A minibinder for GTP pyrophosphokinase

The target was GTP pyrophosphokinase from Acidobacteriota.

Target sequence: MLAILRAATFAASAHVGQTRKGLPDPYINHPLRVAHLAAQAELGEDAVVAALLHDVVEDTTLTWDDLRLAGFTERAIALARLLTKWWESGDDDNERDKATYYARILADRDATLLKLLDRTDNLQDLVRIVAARRDFAEKYLKKTRREFAPLLERCDNTYVLQAFRERLTALESALDRRR

Starting binder sequence: MKITREEYREEKYRIRKMLRREFRNGVSPAAANAIKNAYRILIAYLRNQLSDDDDDDDDDDEDDDEFIAELRRMQ

A model of the two together, with the target as the first chain:
Amino acid sequence: MLAILRAATFAASAHVGQTRKGLPDPYINHPLRVAHLAAQAELGEDAVVAALLHDVVEDTTLTWDDLRLAGFTERAIALARLLTKWWESGDDDNERDKATYYARILADRDATLLKLLDRTDNLQDLVRIVAARRDFAEKYLKKTRREFAPLLERCDNTYVLQAFRERLTALESALDRRR
Amino acid sequence: MKITREEYREEKYRIRKMLRREFRNGVSPAAANAIKNAYRILIAYLRNQLSDDDDDDDDDDEDDDEFIAELRRMQ
């Protein structure tokens, strides 16, 4: 079975019973959309697999060793690991950890592109909940503009840039309309 | 990692044969949805590997939609 198919079925099983925050959708739809964007952006197989797996350790009880035992490559696992945060909101060390997190992502072209596509899909879903969570959406937009500026500056992939900008603009428009 | 259009068609046929077998053997509703989405991901990935030595790619999207519909009927 191809690595992409194995990753999709593994992630679907891992995320069973989970939904997107504030939405009724099965959680698995998010990594599937990110992986589809990664394939369309012409990223390699390990990056597409990493997109499918990127929330498994963060959002389930599975471990990095579980992914290795399932037979995924070290490169795909390393990419998923780069995308996984290790700190919690409100910690005094958050800004230092966050700076380290983004610095590691920026050092890897595939991780940079995947992080942009992950945020792209999150922006798309956020448009759907603006009416119910306007303050959260406004804070998320401001944080996105600040934190992703370096990633956008480094990005040399026109498909990724266009996808990100389209979703960012859609969120901006949704927030303007609902004032 | 470029492939010819003939190699692309062979891999697409092989993927479809494998997925038909998975659906005939029975899949949960969650797995069925993931597999159908994974098919589109696989095809997008394979199309990126095409060597552009032929301009005949006009029917692929409809062909893929028909295959997804076939899988739904097997559920």

All structures and effects on binding described here were predicted by computation, and none was measured in a laboratory.

The first mutant changed the binder from L to R at position 19, A to L at position 34 and L to I at position 42. It scored far below the starting design. Binder L19, in the first helix, had rested against target L5. In the second helix, L42 had met target I4, and A34 had grazed target A8, A12 and L32. The mutant could not be placed reliably on the target. A charge beside a leucine or crowding at position 34 may have been responsible.

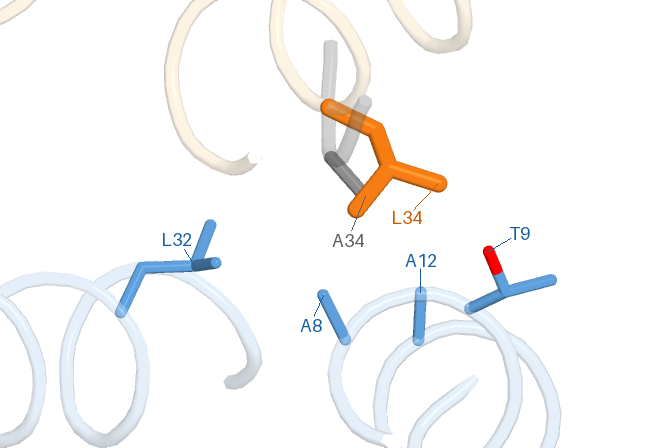
A to L at binder position 34 is shown with target A8, T9, A12 and L32, with the old side chain gray, the new one orange and target residues blue. Throughout, dashed lines are the polar contacts of just the one model drawn; the description keeps to bonds found in a majority of the models.

With R to A at position 40 and A to G at position 44, the next mutant was predicted to bind much more weakly than the starting design. Binder R40 had brushed target H36, and A44 had brushed target H36, A39 and Q40. Neither replacement kept a lasting contact, and binder I35 lost target T9. The contacts at the edited positions had been light, so glycine's tendency to loosen a helix may have contributed.

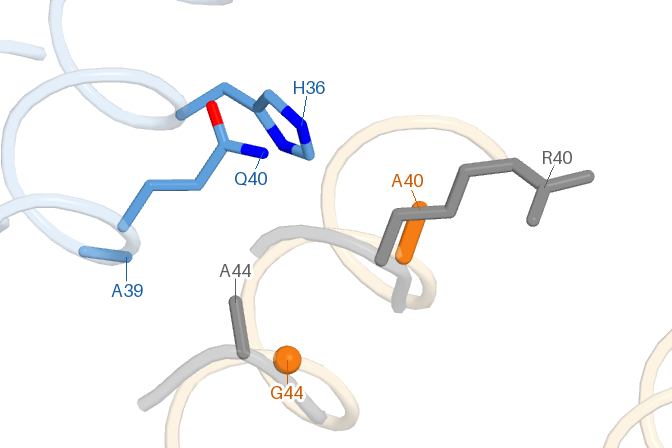
A to G at binder position 44 and R to A at position 40 are shown with target H36, A39 and Q40.

Changing I to L at position 15, L to P at position 42 and Y to Q at position 45 gave a mutant that scored far below the starting design. Binder I15 had made no regular contact, but L42 and Y45 had both covered target I4, and the tyrosine had also lain against target G44 and E45. No dependable binding arrangement emerged. Proline disrupts a helix's backbone hydrogen bonds and glutamine lacks tyrosine's broad ring, so either could have undone this patch.

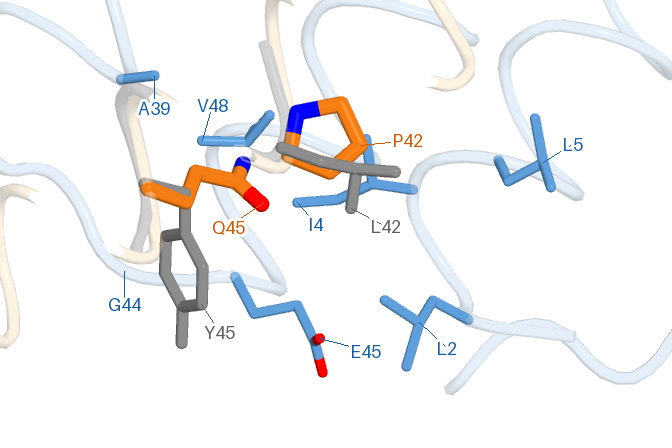
Y to Q at binder position 45 and L to P at position 42 are overlaid on the earlier design's pose, with target residues including I4, G44 and E45.

A mutant with L to I at position 19 and A to V at position 34 scored above the starting design and became the best design so far. Where alanine had only skimmed the surface, binder V34 settled against target A12 and I28. Its two extra methyl groups plausibly filled a small nonpolar gap. The gain came although binder position 19 lost target L5 and binder I35 lost target T9, but neither edit was tested alone.

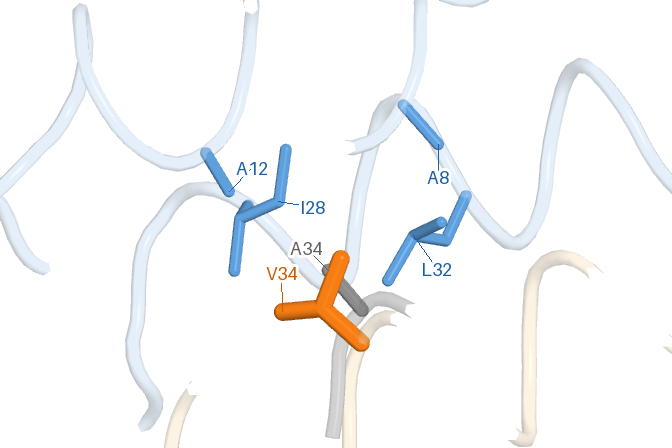
A to V at binder position 34 is shown with target A8, A12, I28 and L32.

Next came I to L at position 15 and N to E at position 33, and predicted binding was weaker than for the best design so far. In that design, binder I15 had leaned on target L2, and N33 had just reached target N29. Both contacts vanished, as did one between binder L42 and target L2, while binder E11 gained target M1. Poorer nonpolar packing around target L2 was one possible cause.

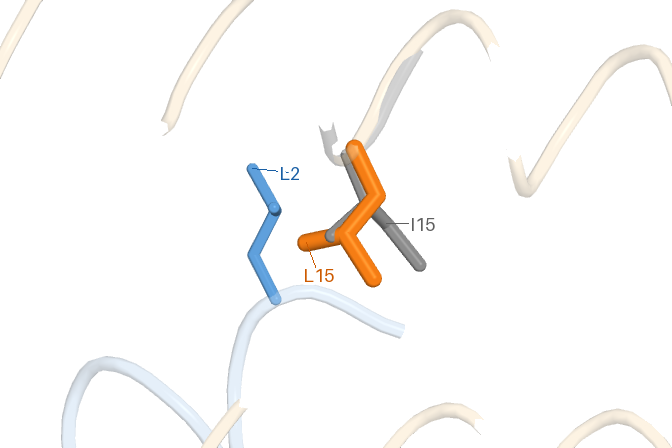
I to L at binder position 15 is shown with target L2.

The combination of I to E at position 35, R to Y at position 40 and L to R at position 42 scored far below the best design so far. Binder I35 and R40 had had little or no contact with the target, whereas L42 had sat against target L2 and I4. The mutant's placement was too uncertain to read new contacts, but a charged arginine seemed a poor match for those hydrocarbon side chains.

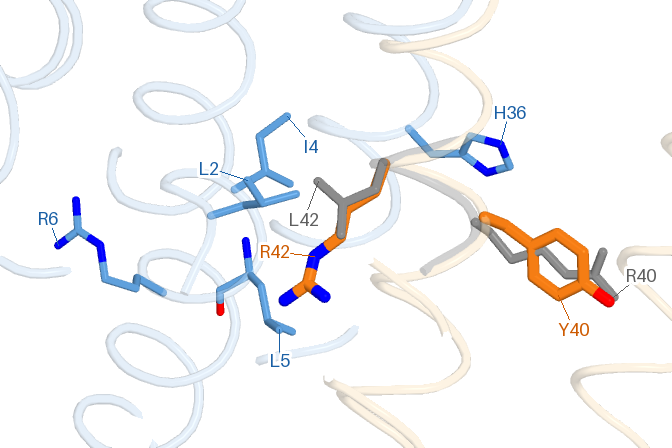
L to R at binder position 42 and R to Y at position 40 are overlaid on the earlier design's pose, with target L2, I4, L5, R6 and H36.

A mutant carrying I to Y at position 19 and R to L at position 40 was predicted to bind more weakly. Binder Y19 gained a glancing contact with target L5, and L40 grazed target H36 as arginine had. These small differences did not explain the decline.

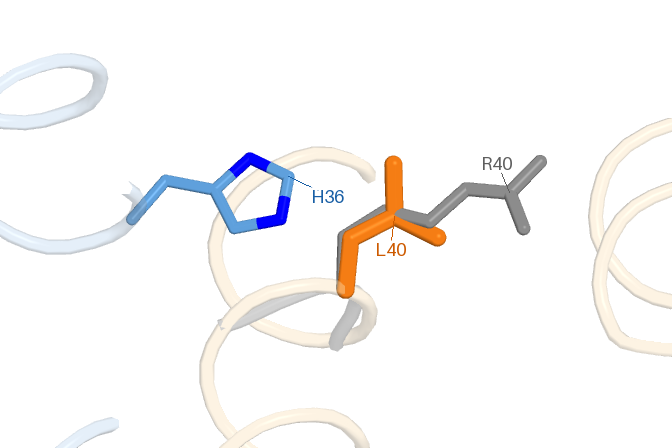
R to L at binder position 40 is shown with target H36.

With L to V at position 42 and N to S at position 48, the binder was predicted to bind more tightly, and both edits were kept. Binder V42 held on to target I4 and exchanged target L2 for M1. Binder I15 made the same exchange, Y45 also reached target M1, and M18 picked up target L2. Binder S48 stayed against target E42 but lacked asparagine's hydrogen bond to the backbone of target A39. The smaller side chains may have let both helices settle better around the start of the target chain.

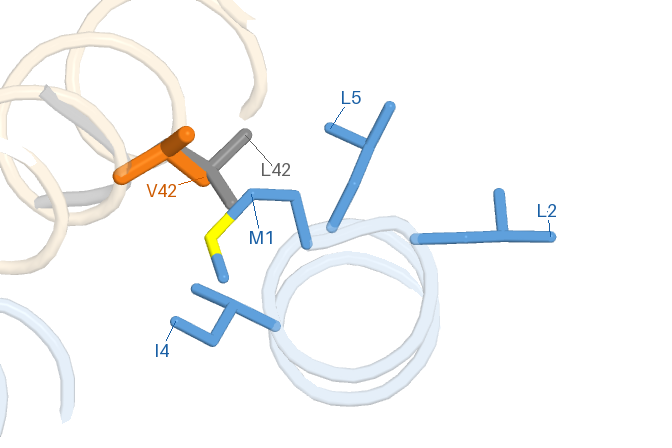
L to V at binder position 42 is shown with target M1, L2, I4 and L5.

The pairing of R to I at position 14 and D to A at position 61 scored below the best design so far. Neither position, in the binder's first and third helices respectively, engaged the target consistently before or after. Binder I15 and Y45 both lost target M1, which suggested an indirect effect of unclear origin.

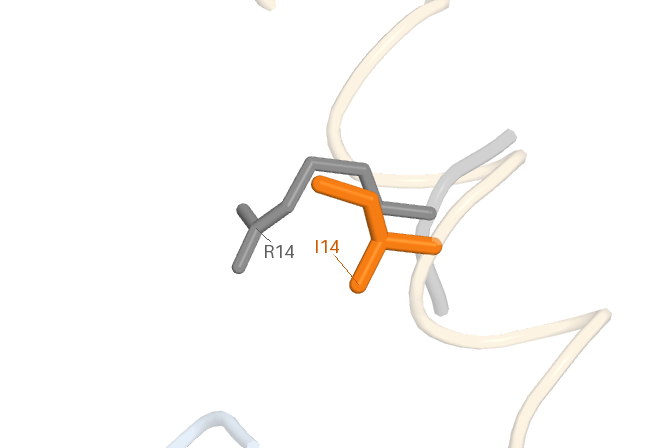
R to I at binder position 14 is shown, with no target residue near enough to draw.

Another mutant combined E to K at position 11, A to M at position 31 and I to V at position 41. It scored above the best design so far and took its place. Binder K11 lay against target M1, which glutamate had only brushed, and M31 reached target T9, which alanine had not. Binder V41 retained target I4, A35 and H36 but gave up L32, while binder I15 and Y45 lost target M1. The long, flexible lysine and methionine may have added enough packing to outweigh the losses, though the three effects could not be separated.

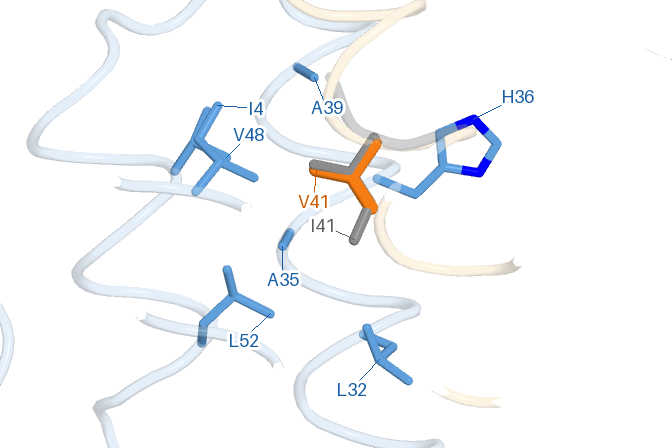
I to V at binder position 41 is shown with target residues including I4, L32, A35 and H36.

After A to N at position 44 and L to V at position 46, predicted binding was much weaker. Yet binder N44 formed a hydrogen bond to target H36, V46 met target M1 as leucine had, and binder I15 regained target M1. The contacts therefore did not account for the result. A new hydrogen bond need not repay the cost of removing a polar group from water, and both replacements generally suit helices less well than the originals.

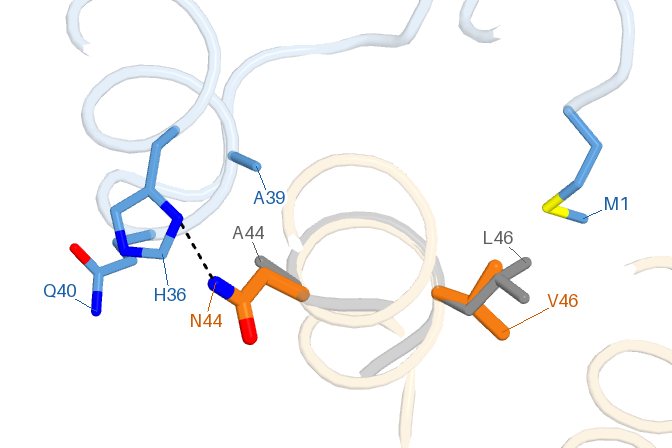
A to N at binder position 44 and L to V at position 46 are shown with target M1, H36, A39 and Q40.

The mutant with N to Q at position 33 and N to K at position 37 scored about level with the best design so far and was not kept. Binder Q33 lost a faint contact with target N29, K37 took over asparagine's place against target L32, and I15 gained target M1. That target leucine apparently accepted either side chain as a neighbour.

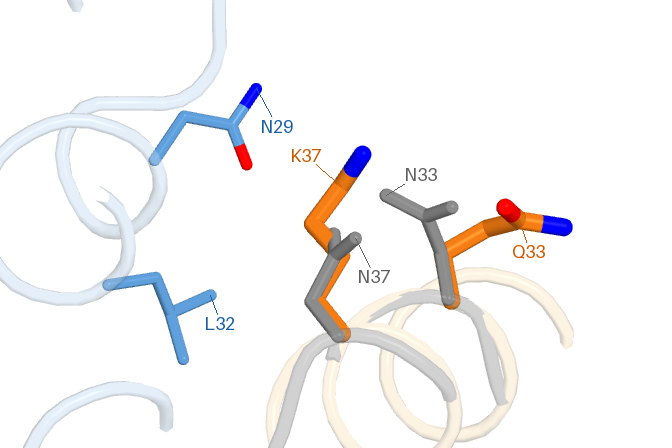
N to K at binder position 37 and N to Q at position 33 are shown with target N29 and L32.

Introducing K to W at position 11 and R to W at position 14 gave a binder predicted to bind much more weakly. Binder K11 had pressed against target M1 and R14 had grazed it, but neither tryptophan stayed in contact with the target. Binder V34 also lost a contact with target A8. The rigid rings may have been unable to follow a surface that flexible chains could reach.

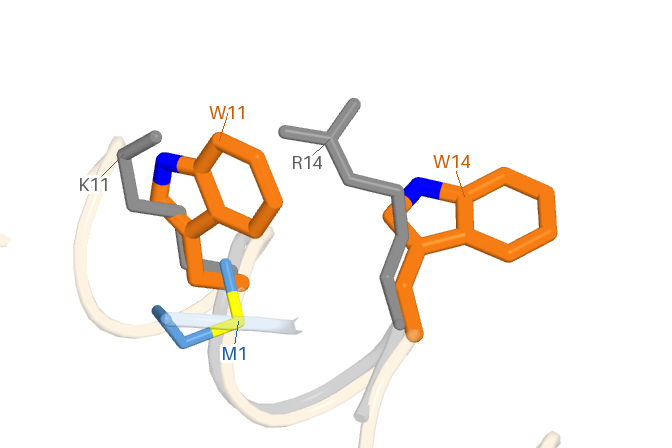
K to W at binder position 11 and R to W at position 14 are shown with target M1.

Together, R to I at position 14, R to Y at position 40 and R to D at position 47 left predicted binding about the same, and none was carried forward. Binder I14 made fuller contact with target M1, and I35 regained target T9. Binder Y40 only skimmed target H36, and position 47 still did not engage the target. The added contacts brought no evident net benefit.

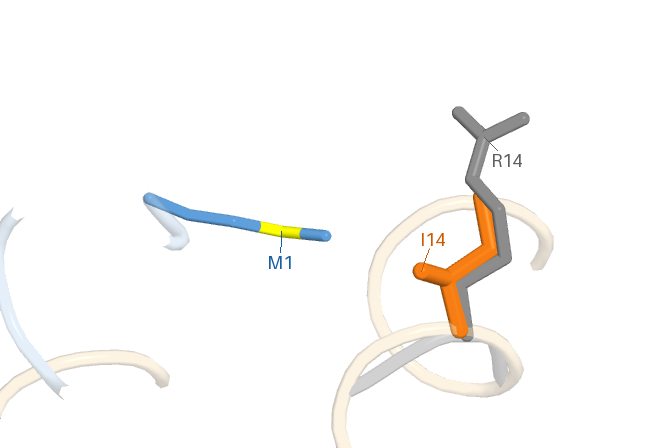
R to I at binder position 14 is shown with target M1.

A mutant with R to Y at position 14 and R to K at position 40 scored roughly even with the best design so far, which was retained. Binder Y14 rested more fully on target M1, while K40 preserved both the positive charge and the slight contact with target H36. Once more, fuller contact from position 14 came without a predicted gain.

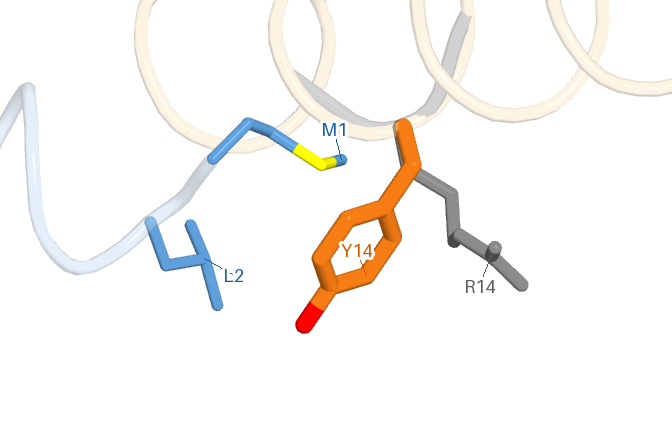
R to Y at binder position 14 is shown with target M1 and L2.

Changing V to Y at position 41 and Y to A at position 45 produced a mutant that scored far below the best design so far. Binder V41 had fitted among target I4, A35 and H36, and Y45 had covered target I4, G44 and E45. No reliable complex was obtained. The edits plausibly forced a ring into a confined site while stripping one from a surface that suited it.

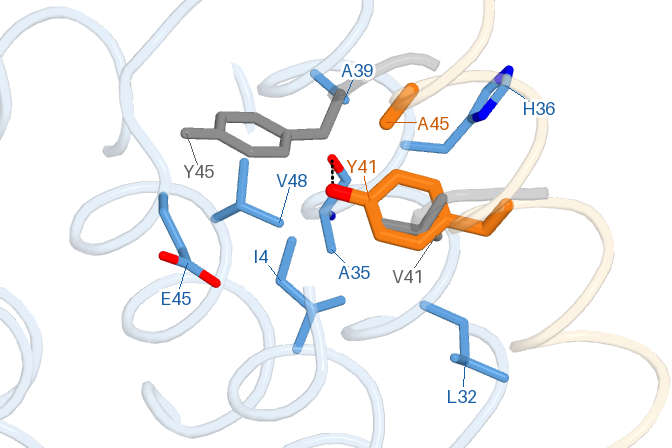
V to Y at binder position 41 and Y to A at position 45 are shown with target residues including I4, A35, H36 and E45.

With R to Y at position 14 and V to A at position 41, the binder was predicted to bind far more weakly. Binder A41 only grazed target I4, H36 and A39, in place of valine's close fit. Binder Y14 brushed target M1, and K11 lost its hold on that residue. Because Y14 had been tolerated in an earlier mutant, an underfilled site at position 41 was the likelier cause.

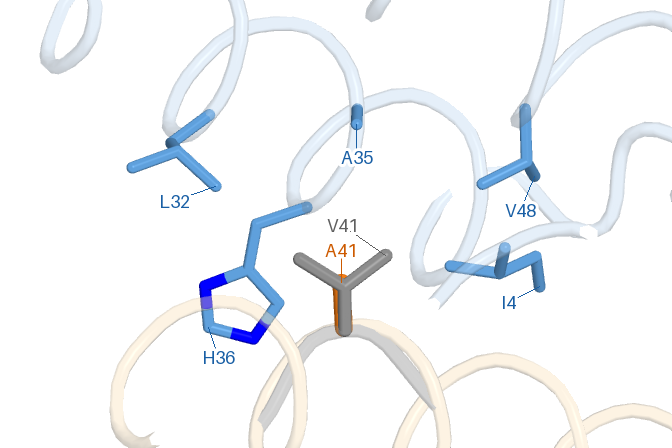
V to A at binder position 41 is shown with target I4, L32, A35, H36 and V48.

The best design overall scored far above the starting design, and its interface was predicted with confidence. It carried E to K at position 11, L to I at position 19, A to M at position 31, A to V at position 34, I to V at position 41, L to V at position 42 and N to S at position 48.

Final binder sequence: MKITREEYREKKYRIRKMIRREFRNGVSPAMANVIKNAYRVVIAYLRSQLSDDDDDDDDDDEDDDEFIAELRRMQ

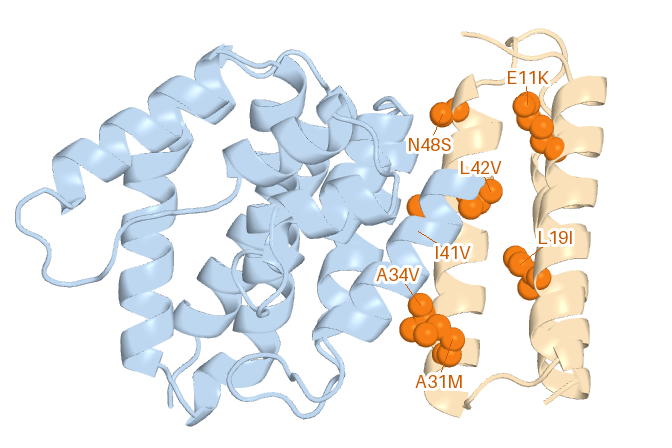
The whole final complex is shown with the target pale blue, the binder pale orange and the side chains that differ from the start as orange spheres.

The predictions favored a largely nonpolar interface carried by the binder's second helix, although every preference was inferred from edits made in groups. Valine suited binder position 34 against target A8, A12 and I28, position 41 against target I4, A35 and H36, and position 42 against target M1 and I4. Beside them, binder Y45 spread an aromatic ring over target I4, G44 and E45. Long, flexible side chains served at the edges, with binder K11 on target M1 and binder M31 on target T9. The binder's nonpolar I15, M18 and L46 met target L5, L2 and M1 respectively, while its polar N37 and S48 met target L32 and E42.

The predictions disfavored mutants with alanine or tyrosine at binder position 41, proline or arginine at 42, no ring at 45, glycine or asparagine in place of A44, or tryptophans at both 11 and 14. They were more tolerant at binder positions 37 and 47, and of some replacements at 14, 33 and 40. Overall, they favored closely fitted side chains on an intact helix over extra bulk or an extra hydrogen bond.